# Designing a minibinder against a winged helix-turn-helix domain

The target is a winged helix-turn-helix domain-containing protein from Nocardioides, possibly just one domain of it.

Target sequence: MLAVQDVRLDPETGQVWRGDDEIRLARKELQLLRALMARPGDIVTRGELMSEVWQTSFYTSSKTIDVHLGWLRRKLGDDPRNPTLITTHRGRGLRFETHAAGRGA

Starting binder, 79 residues: QSFIELFLELANNPKLRKIVRDLVKLVKKEIGKKSSKEIIAKISEFVEENAPLVDDEEEEELFEDMFDFFVAFVELQEQ

Co-folded model of the target and the binder:
Amino acid sequence: MLAVQDVRLDPETGQVWRGDDEIRLARKELQLLRALMARPGDIVTRGELMSEVWQTSFYTSSKTIDVHLGWLRRKLGDDPRNPTLITTHRGRGLRFETHAAGRGA
Amino acid sequence: QSFIELFLELANNPKLRKIVRDLVKLVKKEIGKKSSKEIIAKISEFVEENAPLVDDEEEEELFEDMFDFFVAFVELQEQ
């Protein structure tokens, strides 16, 4: 069981919760969340995310990550203008925050 | 997942087939007139507008694969 803040993810079943609410995620949203929650507080590069989630170099744009991140944030209730769960670090990657610190840098 | 399998699955779903057809029209209109970045932004907006119509897990998976395909297609046009 991965657990960071009030988000829980069972790697064996793929079940995800935000607080008491079970959240249904599509395959790539789940894989994106799992990759980030496996390294809480660390920046995961966009290259690592493309390799781990998309398992291909055919899609050469990280814009795919951004759109899937937007869908993931909406399902988790994580406001992209003031994220408390997943922050974007331009030029570096994405981070699942260990504390609800508000806006990332 | 092969490109052919994706399109066969989309064609077999009447709701997704209509969405794909409309997205093709959008892309055809913008190719050669806008940058890849601008077209991808329009694709993203279109996908977000149509996301509420997608209400089961299989449809959601196909919808996301469709988006990834069109982004890749548009980017290849610049190469």

The target's site combines basic residues (Arg24, Arg27, Lys28, Lys63, Arg74, Lys75), acidic Glu29, a helical face bearing Val67, His68 and Trp71, and loop residues from Trp54 to Ser61. All structures and outcomes here are computed predictions, evaluated at the interface rather than measured. Below, residues are the binder's unless assigned to the target.

## Helices 3 and 4 along the basic surface

Round 1 changes Glu48 to Arg in helix 3. The glutamate hydrogen-bonds to target Trp71 and forms a salt bridge with target Arg74. The replacement is predicted to be neutral and is not kept. Arginine finds no lasting partner, suggesting that those contacts are dispensable.

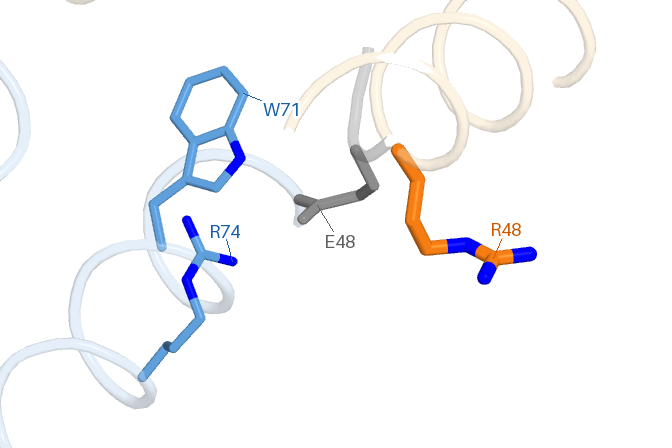
Glu48 to Arg near target Trp71 and Arg74, with the old side chain gray, the new one orange and target residues blue. These views use one predicted model apiece and draw its polar contacts as dashes; some don't hold up in repeat predictions, and the text doesn't count them.

Round 2 changes Glu61 to Leu in helix 4, where glutamate engages both the charge and backbone of target Arg27. The design ranks worse and cannot be placed reliably. Leucine's side chain cannot hydrogen-bond, a plausible cause.

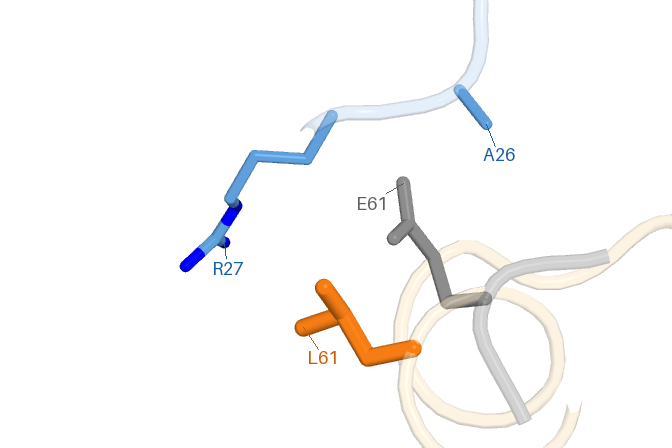
Glu61 to Leu beside target Ala26 and Arg27.

Round 3 combines Lys37 to Asp, Glu57 to Leu, Glu61 to Asn and Leu76 to Ile. Lys37 has no steady partner; the others meet target Arg24 (faintly), Arg27 and Phe58, respectively. Predicted affinity increases, and this becomes the working design. Asn61 keeps the backbone hydrogen bond, Asp37 reaches target Lys63, Leu57 grazes target Leu25 and Ala26, and Ile76 loses contact. Removing a positive charge near target Lys63 may help, but no replacement is isolated.

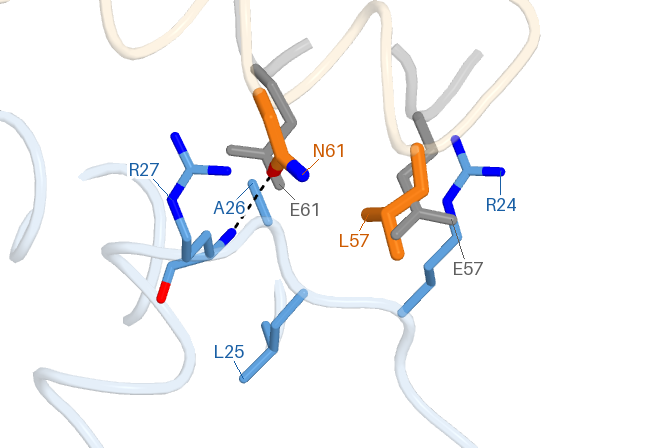
Glu61 to Asn and Glu57 to Leu along target Arg24 through Arg27.

Round 4 changes Val71 to Pro, at a position just brushing target Ser61 and Thr64. The design ranks far worse, with no dependable binding geometry. Proline probably disrupts helix 4, which carries most of the interface.

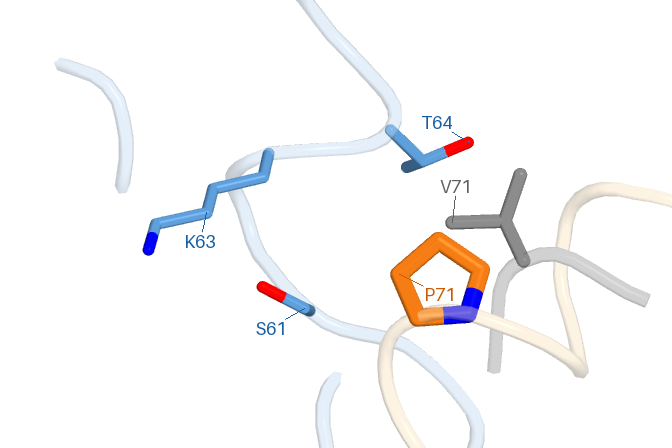
Val71 to Pro near target Ser61, Lys63 and Thr64.

Round 5 makes Ser44 to Leu, Asn61 to Gly and Glu64 to Phe. Ser44 grazes target Val67, Asn61 bonds to target Arg27, and Glu64 bonds to the target backbone from Arg27 to Glu29. The set is predicted to impair binding, and its placement is uncertain. Lost hydrogen bonds or a helix loosened by glycine could be responsible.

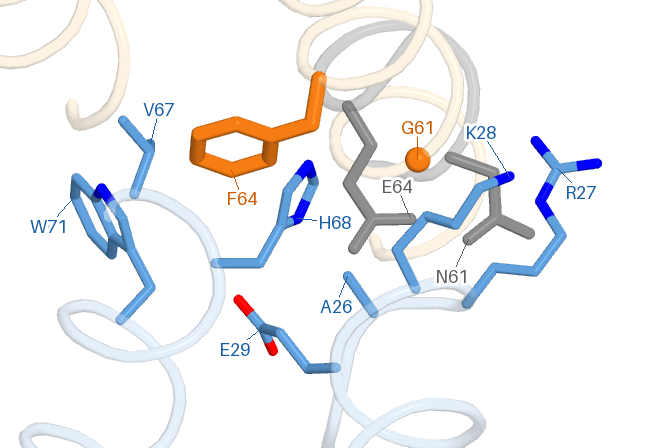
Glu64 to Phe and Asn61 to Gly near target Arg27, Glu29 and His68.

Round 6 tries Ser44 to Gly, removing the side chain that skims target Val67. Predicted affinity is about unchanged, and serine stays. Glycine makes no persistent contact, so that light touch probably contributes little.

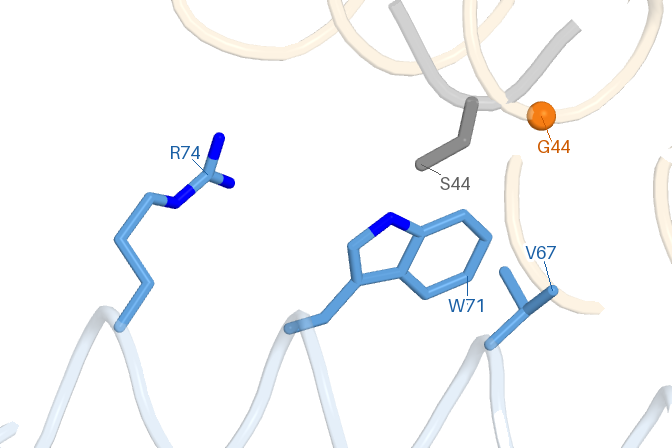
Ser44 to Gly near target Val67, Trp71 and Arg74.

Round 7 brings Phe3 to Leu, Asp65 to Tyr and Ala72 to Ile. Only Asp65 currently has steady partners, forming salt bridges with target Arg27 and Lys28. The combination is predicted to be deleterious. No trustworthy pose emerges, though losing the acid is a reasonable suspect.

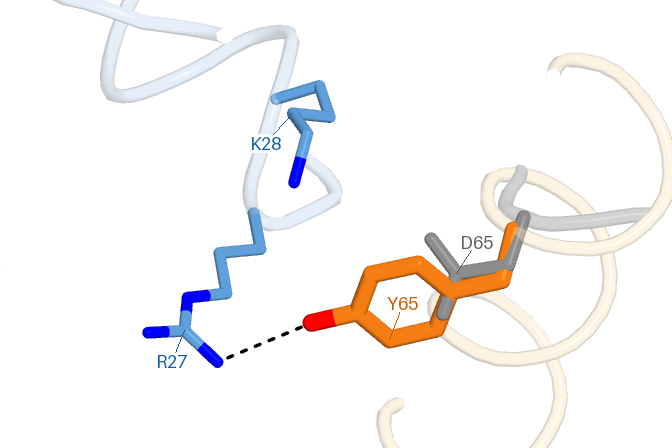
Asp65 to Tyr beside target Arg27 and Lys28.

Round 8 changes Asn61 to Trp, Glu64 to Met and Asp65 to Glu. Together the originals make polar contacts with target Arg27 through Glu29. The modelled interaction gets weaker, and the binder shifts. Trp61 rests against target Arg27, Met64 meets target Trp71, and Glu65 pairs only with target Lys28. Nonpolar contact apparently fails to replace the lost bonds.

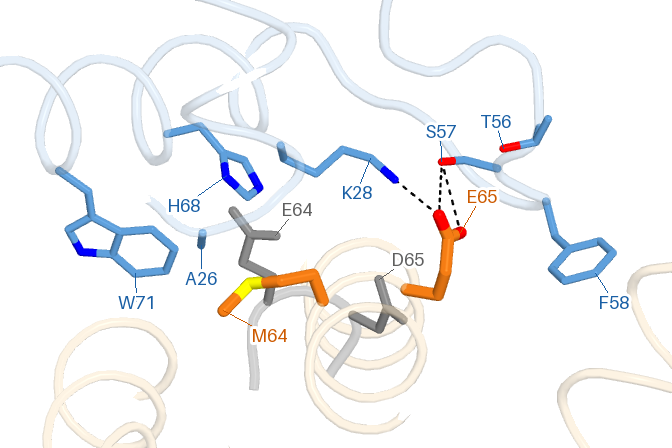
Glu64 to Met and Asp65 to Glu near target Lys28, His68 and Trp71.

## Around target Trp71

Round 9 combines Glu48 to Ile, Glu64 to Gln and Phe67 to Asn. Glu48 pairs with target Arg74, Glu64 bonds to the backbone around target Glu29, and Phe67 covers target Val67, His68 and Trp71. The result ranks about the same and is set aside. Ile48 makes only glancing contacts, Asn67 touches target Trp71, and Gln64 hydrogen-bonds to target Glu29. Relief of charge repulsion may offset reduced packing.

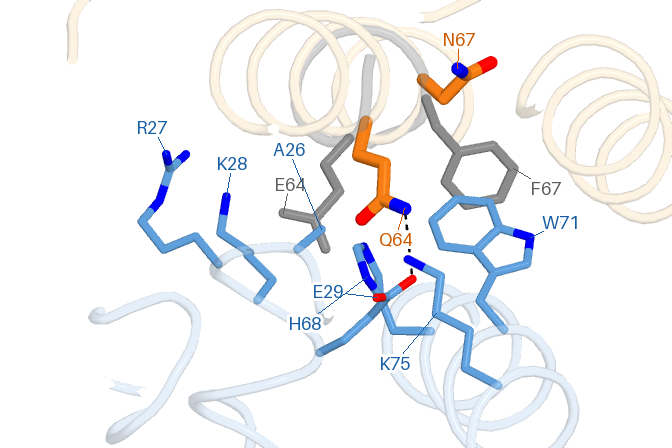
Glu64 to Gln and Phe67 to Asn near target Glu29, His68 and Trp71.

Round 10 makes Asp37 to Leu, Glu60 to Leu, Asn61 to Thr and Phe67 to Tyr. On the target, the first touches Lys63, the second Arg24 and Lys75, the third Arg27, and the fourth the Trp71 face. Predicted affinity decreases sharply, leaving no credible pose. Removing acids from beside basic residues is one likely cost.

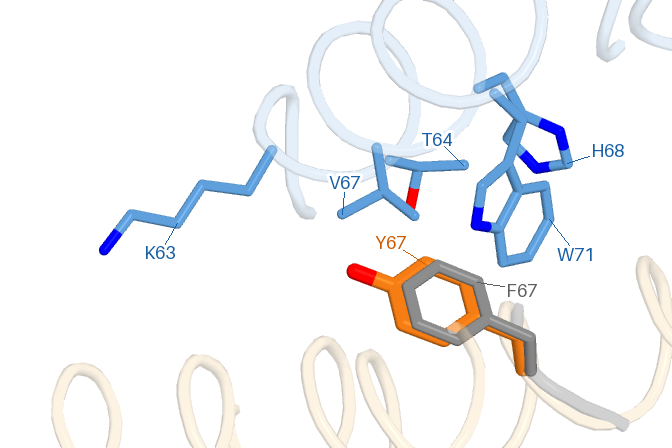
Phe67 to Tyr near target Val67, His68 and Trp71.

Round 11 pairs Phe67 to Ile with Glu75 to Val. Phe67 lies on the target's Trp71 face, and Glu75 hydrogen-bonds to target Ser61. The modelled interaction gets stronger, and both are carried forward. Ile67 keeps the same neighbours, Val75 still touches target Ser61, and Ala51 and Phe63 now reach target Trp71. The smaller side chains may allow a closer fit.

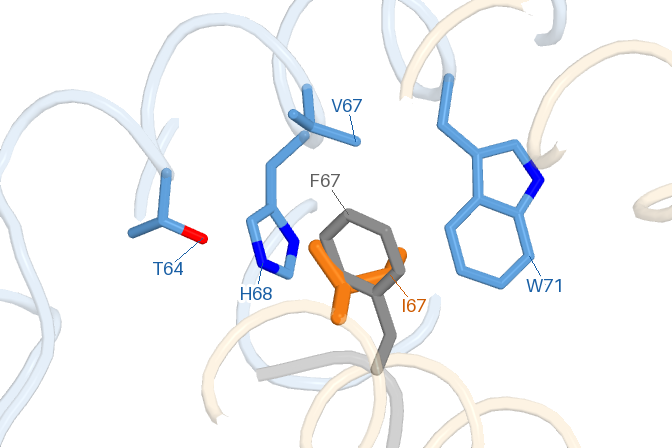
Phe67 to Ile against target Val67, His68 and Trp71.

Round 12 combines Val47 to Phe, Glu48 to Arg and Glu64 to Gln. Val47 touches target Val67 and Trp71, Glu48 pairs with target Arg74, and Glu64 still sits near target Glu29. The set is predicted to improve binding and joins the working design. Phe47 leans on target Trp71, Arg48 lacks a steady partner, and Gln64 hydrogen-bonds to target Glu29. Aromatic packing and reduced repulsion may both contribute, though their shares are unknown.

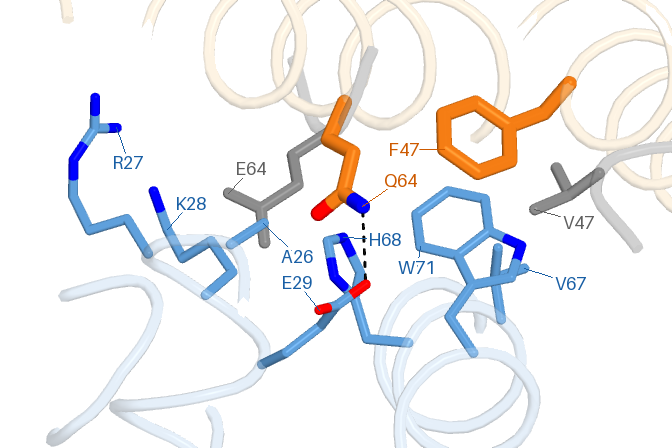
Glu64 to Gln and Val47 to Phe near target Glu29, His68 and Trp71.

## Between target Trp54 and His68

Round 13 makes Phe3 to Pro, Glu58 to Lys, Asp68 to Ala and Phe69 to Trp. Both phenylalanines touch target Tyr59, Glu58 pairs with target Arg27, and Asp68 hydrogen-bonds to target Trp54, Thr64 and His68. The modelled interaction gets much weaker. Ala68 hardly reaches the target, and the other three disengage. Losing the aspartate's network probably accounts for part of this.

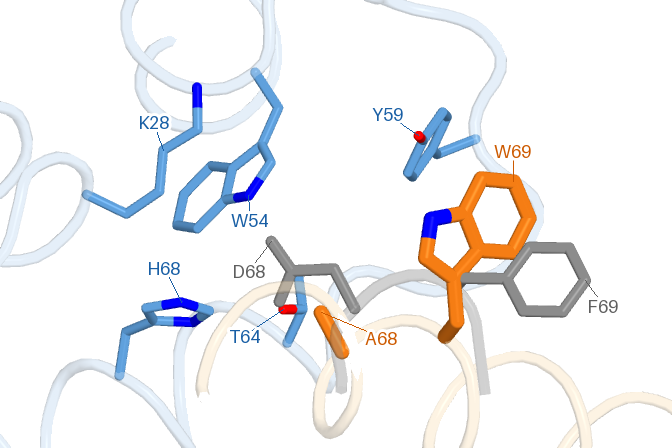
Asp68 to Ala and Phe69 to Trp near target Trp54, Tyr59, Thr64 and His68.

Round 14 tries Asp68 to Glu and Phe69 to Tyr, altering that same network and the contact with target Tyr59. The pair ranks worse. Glu68 bonds to target Lys28 and Trp54 but lacks the hydrogen bonds to target Thr64 and His68, while Tyr69 only skims target Tyr59. Either loss could matter.

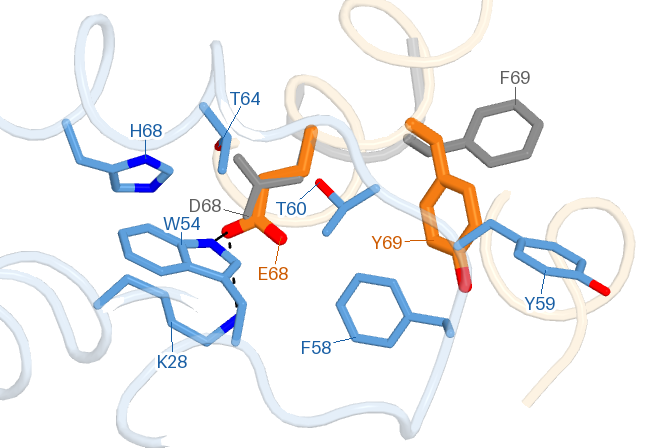
Asp68 to Glu and Phe69 to Tyr near target Lys28, Trp54 and Tyr59.

Round 15 isolates Asp68 to Glu, between target Trp54, Thor64 and His68. Predicted affinity decreases. Glu68 again pairs with target Lys28, while Asp65 loses its own bridge to that lysine. With charge unchanged, the extra methylene seems to put the carboxylate out of register.

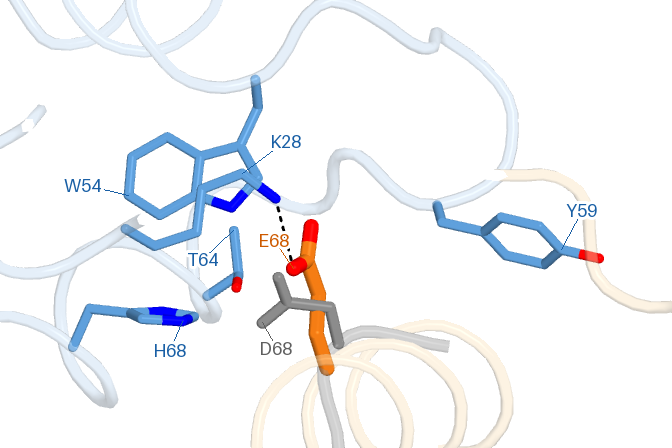
Asp68 to Glu among target Lys28, Trp54, Thr64 and His68.

## The target's helical face and flanking loops

Round 16 changes Phe47 to Tyr, where the ring lies against target Trp71. The replacement is predicted to be beneficial and is kept. Tyrosine has the same partner, so the contacts do not explain the gain.

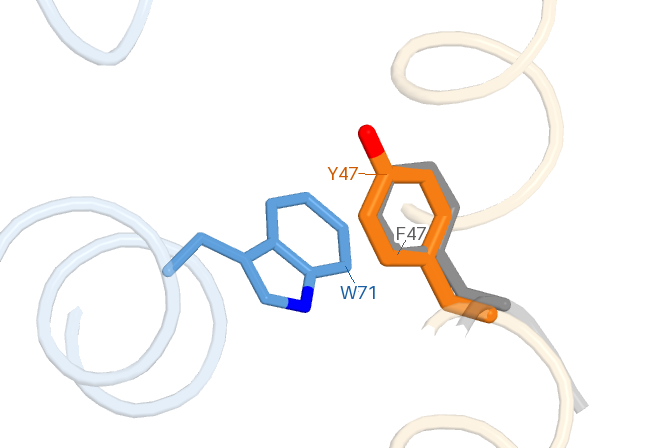
Phe47 to Tyr beside target Trp71.

Round 17 changes Glu60 to Gln. The acid bridges target Arg24 and Lys75 but also lies near target Glu29. The modelled interaction weakens. Glutamine only brushes the two basic residues, suggesting that the salt bridges outweigh the nearby repulsion.

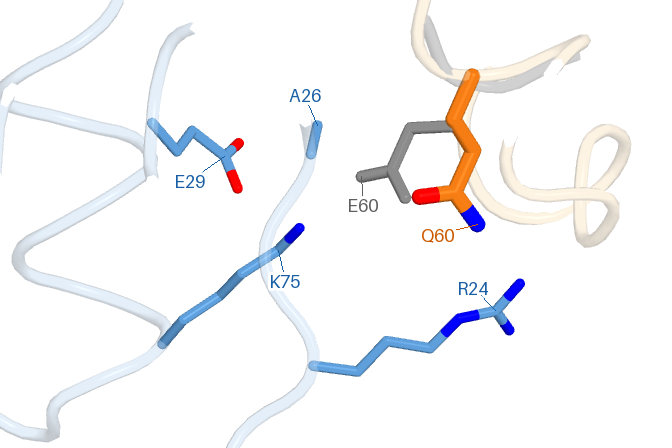
Glu60 to Gln near target Arg24, Glu29 and Lys75.

Round 18 changes Ala72 to Gln, where alanine nestles against target Tyr59 and Thr60. Predicted affinity increases, and the working design takes the glutamine. It still touches target Tyr59 and hydrogen-bonds to the target's Phe58 backbone and Thr60 backbone and side chain. Its amide probably satisfies polar groups that the loop leaves exposed.

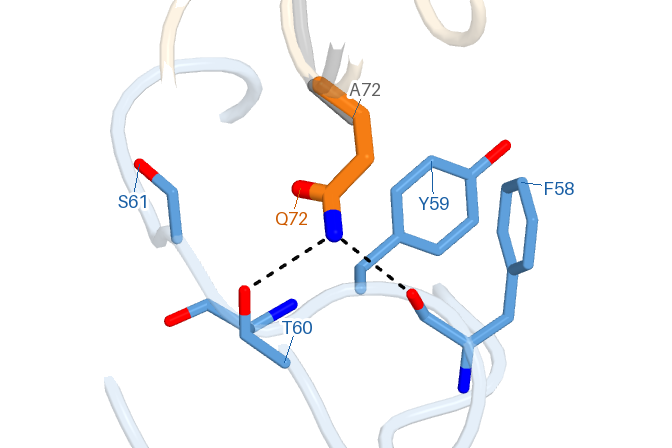
Ala72 to Gln along target Phe58 through Ser61.

Round 19 combines Glu60 to Asp, Gln64 to Phe, Val75 to Tyr and Ile76 to Tyr. On the target, the first bridges Arg24 and Lys75, the second bonds to Glu29, the third touches Ser61 and Lys63, and the fourth grazes Thr60. The design ranks far worse. Asp60 seems too short for the salt bridges, Phe64 packs without hydrogen bonding, Tyr75 retains only target Lys63, and Tyr76 has no steady partner. New hydrogen bonds from Ser44 and Tyr47 apparently cannot compensate.

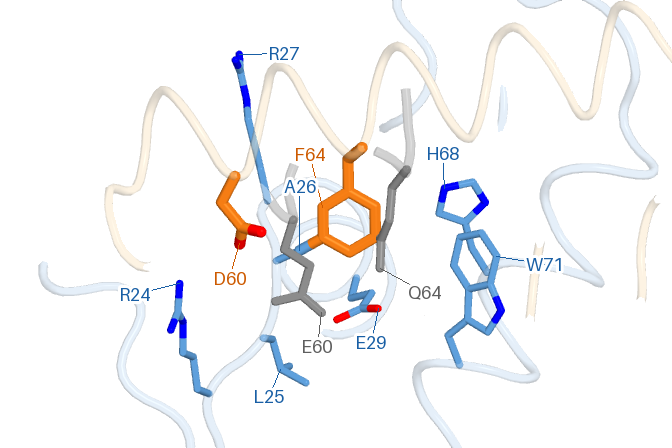
Gln64 to Phe and Glu60 to Asp near target Arg24, Glu29 and Trp71.

## The whole interface

The best design is the one from round 18, which ranks far better than the start and has a confidently predicted interface. It carries Asp37, Tyr47, Arg48, Leu57, Asn61, Gln64, Ile67, Gln72, Val75 and Ile76.

Final sequence: QSFIELFLELANNPKLRKIVRDLVKLVKKEIGKKSSDEIIAKISEFYRENAPLVDDLEEENLFQDMIDFFVQFVVIQEQ

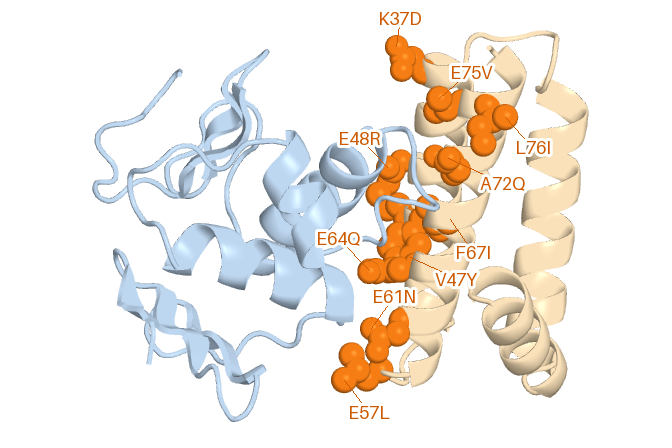
The final complex, with the target pale blue, the binder pale orange and side chains that differ from the start as orange spheres.

The predictions favor an intact helix 4 that presents well-placed acids: Glu60 for target Arg24 and Lys75, Asp65 for target Arg27 and Lys28, and the short Asp68 for target Trp54, Thr64 and His68. Amides suit position 61 at the target's Arg27 backbone, position 64 beside target Glu29, and position 72 along the target loop. Tyr47 and Ile67 cover target Trp71. Single replacements support Tyr47, Glu60, Asp68 and Gln72 most directly, while the other preferences rest largely on combined changes.

Positions 44 and 48 appear more tolerant. The predictions disfavor proline within helix 4, neutralizing or resizing its key acids, and hydrophobic side chains in place of the hydrogen-bonding residues at 61 and 64.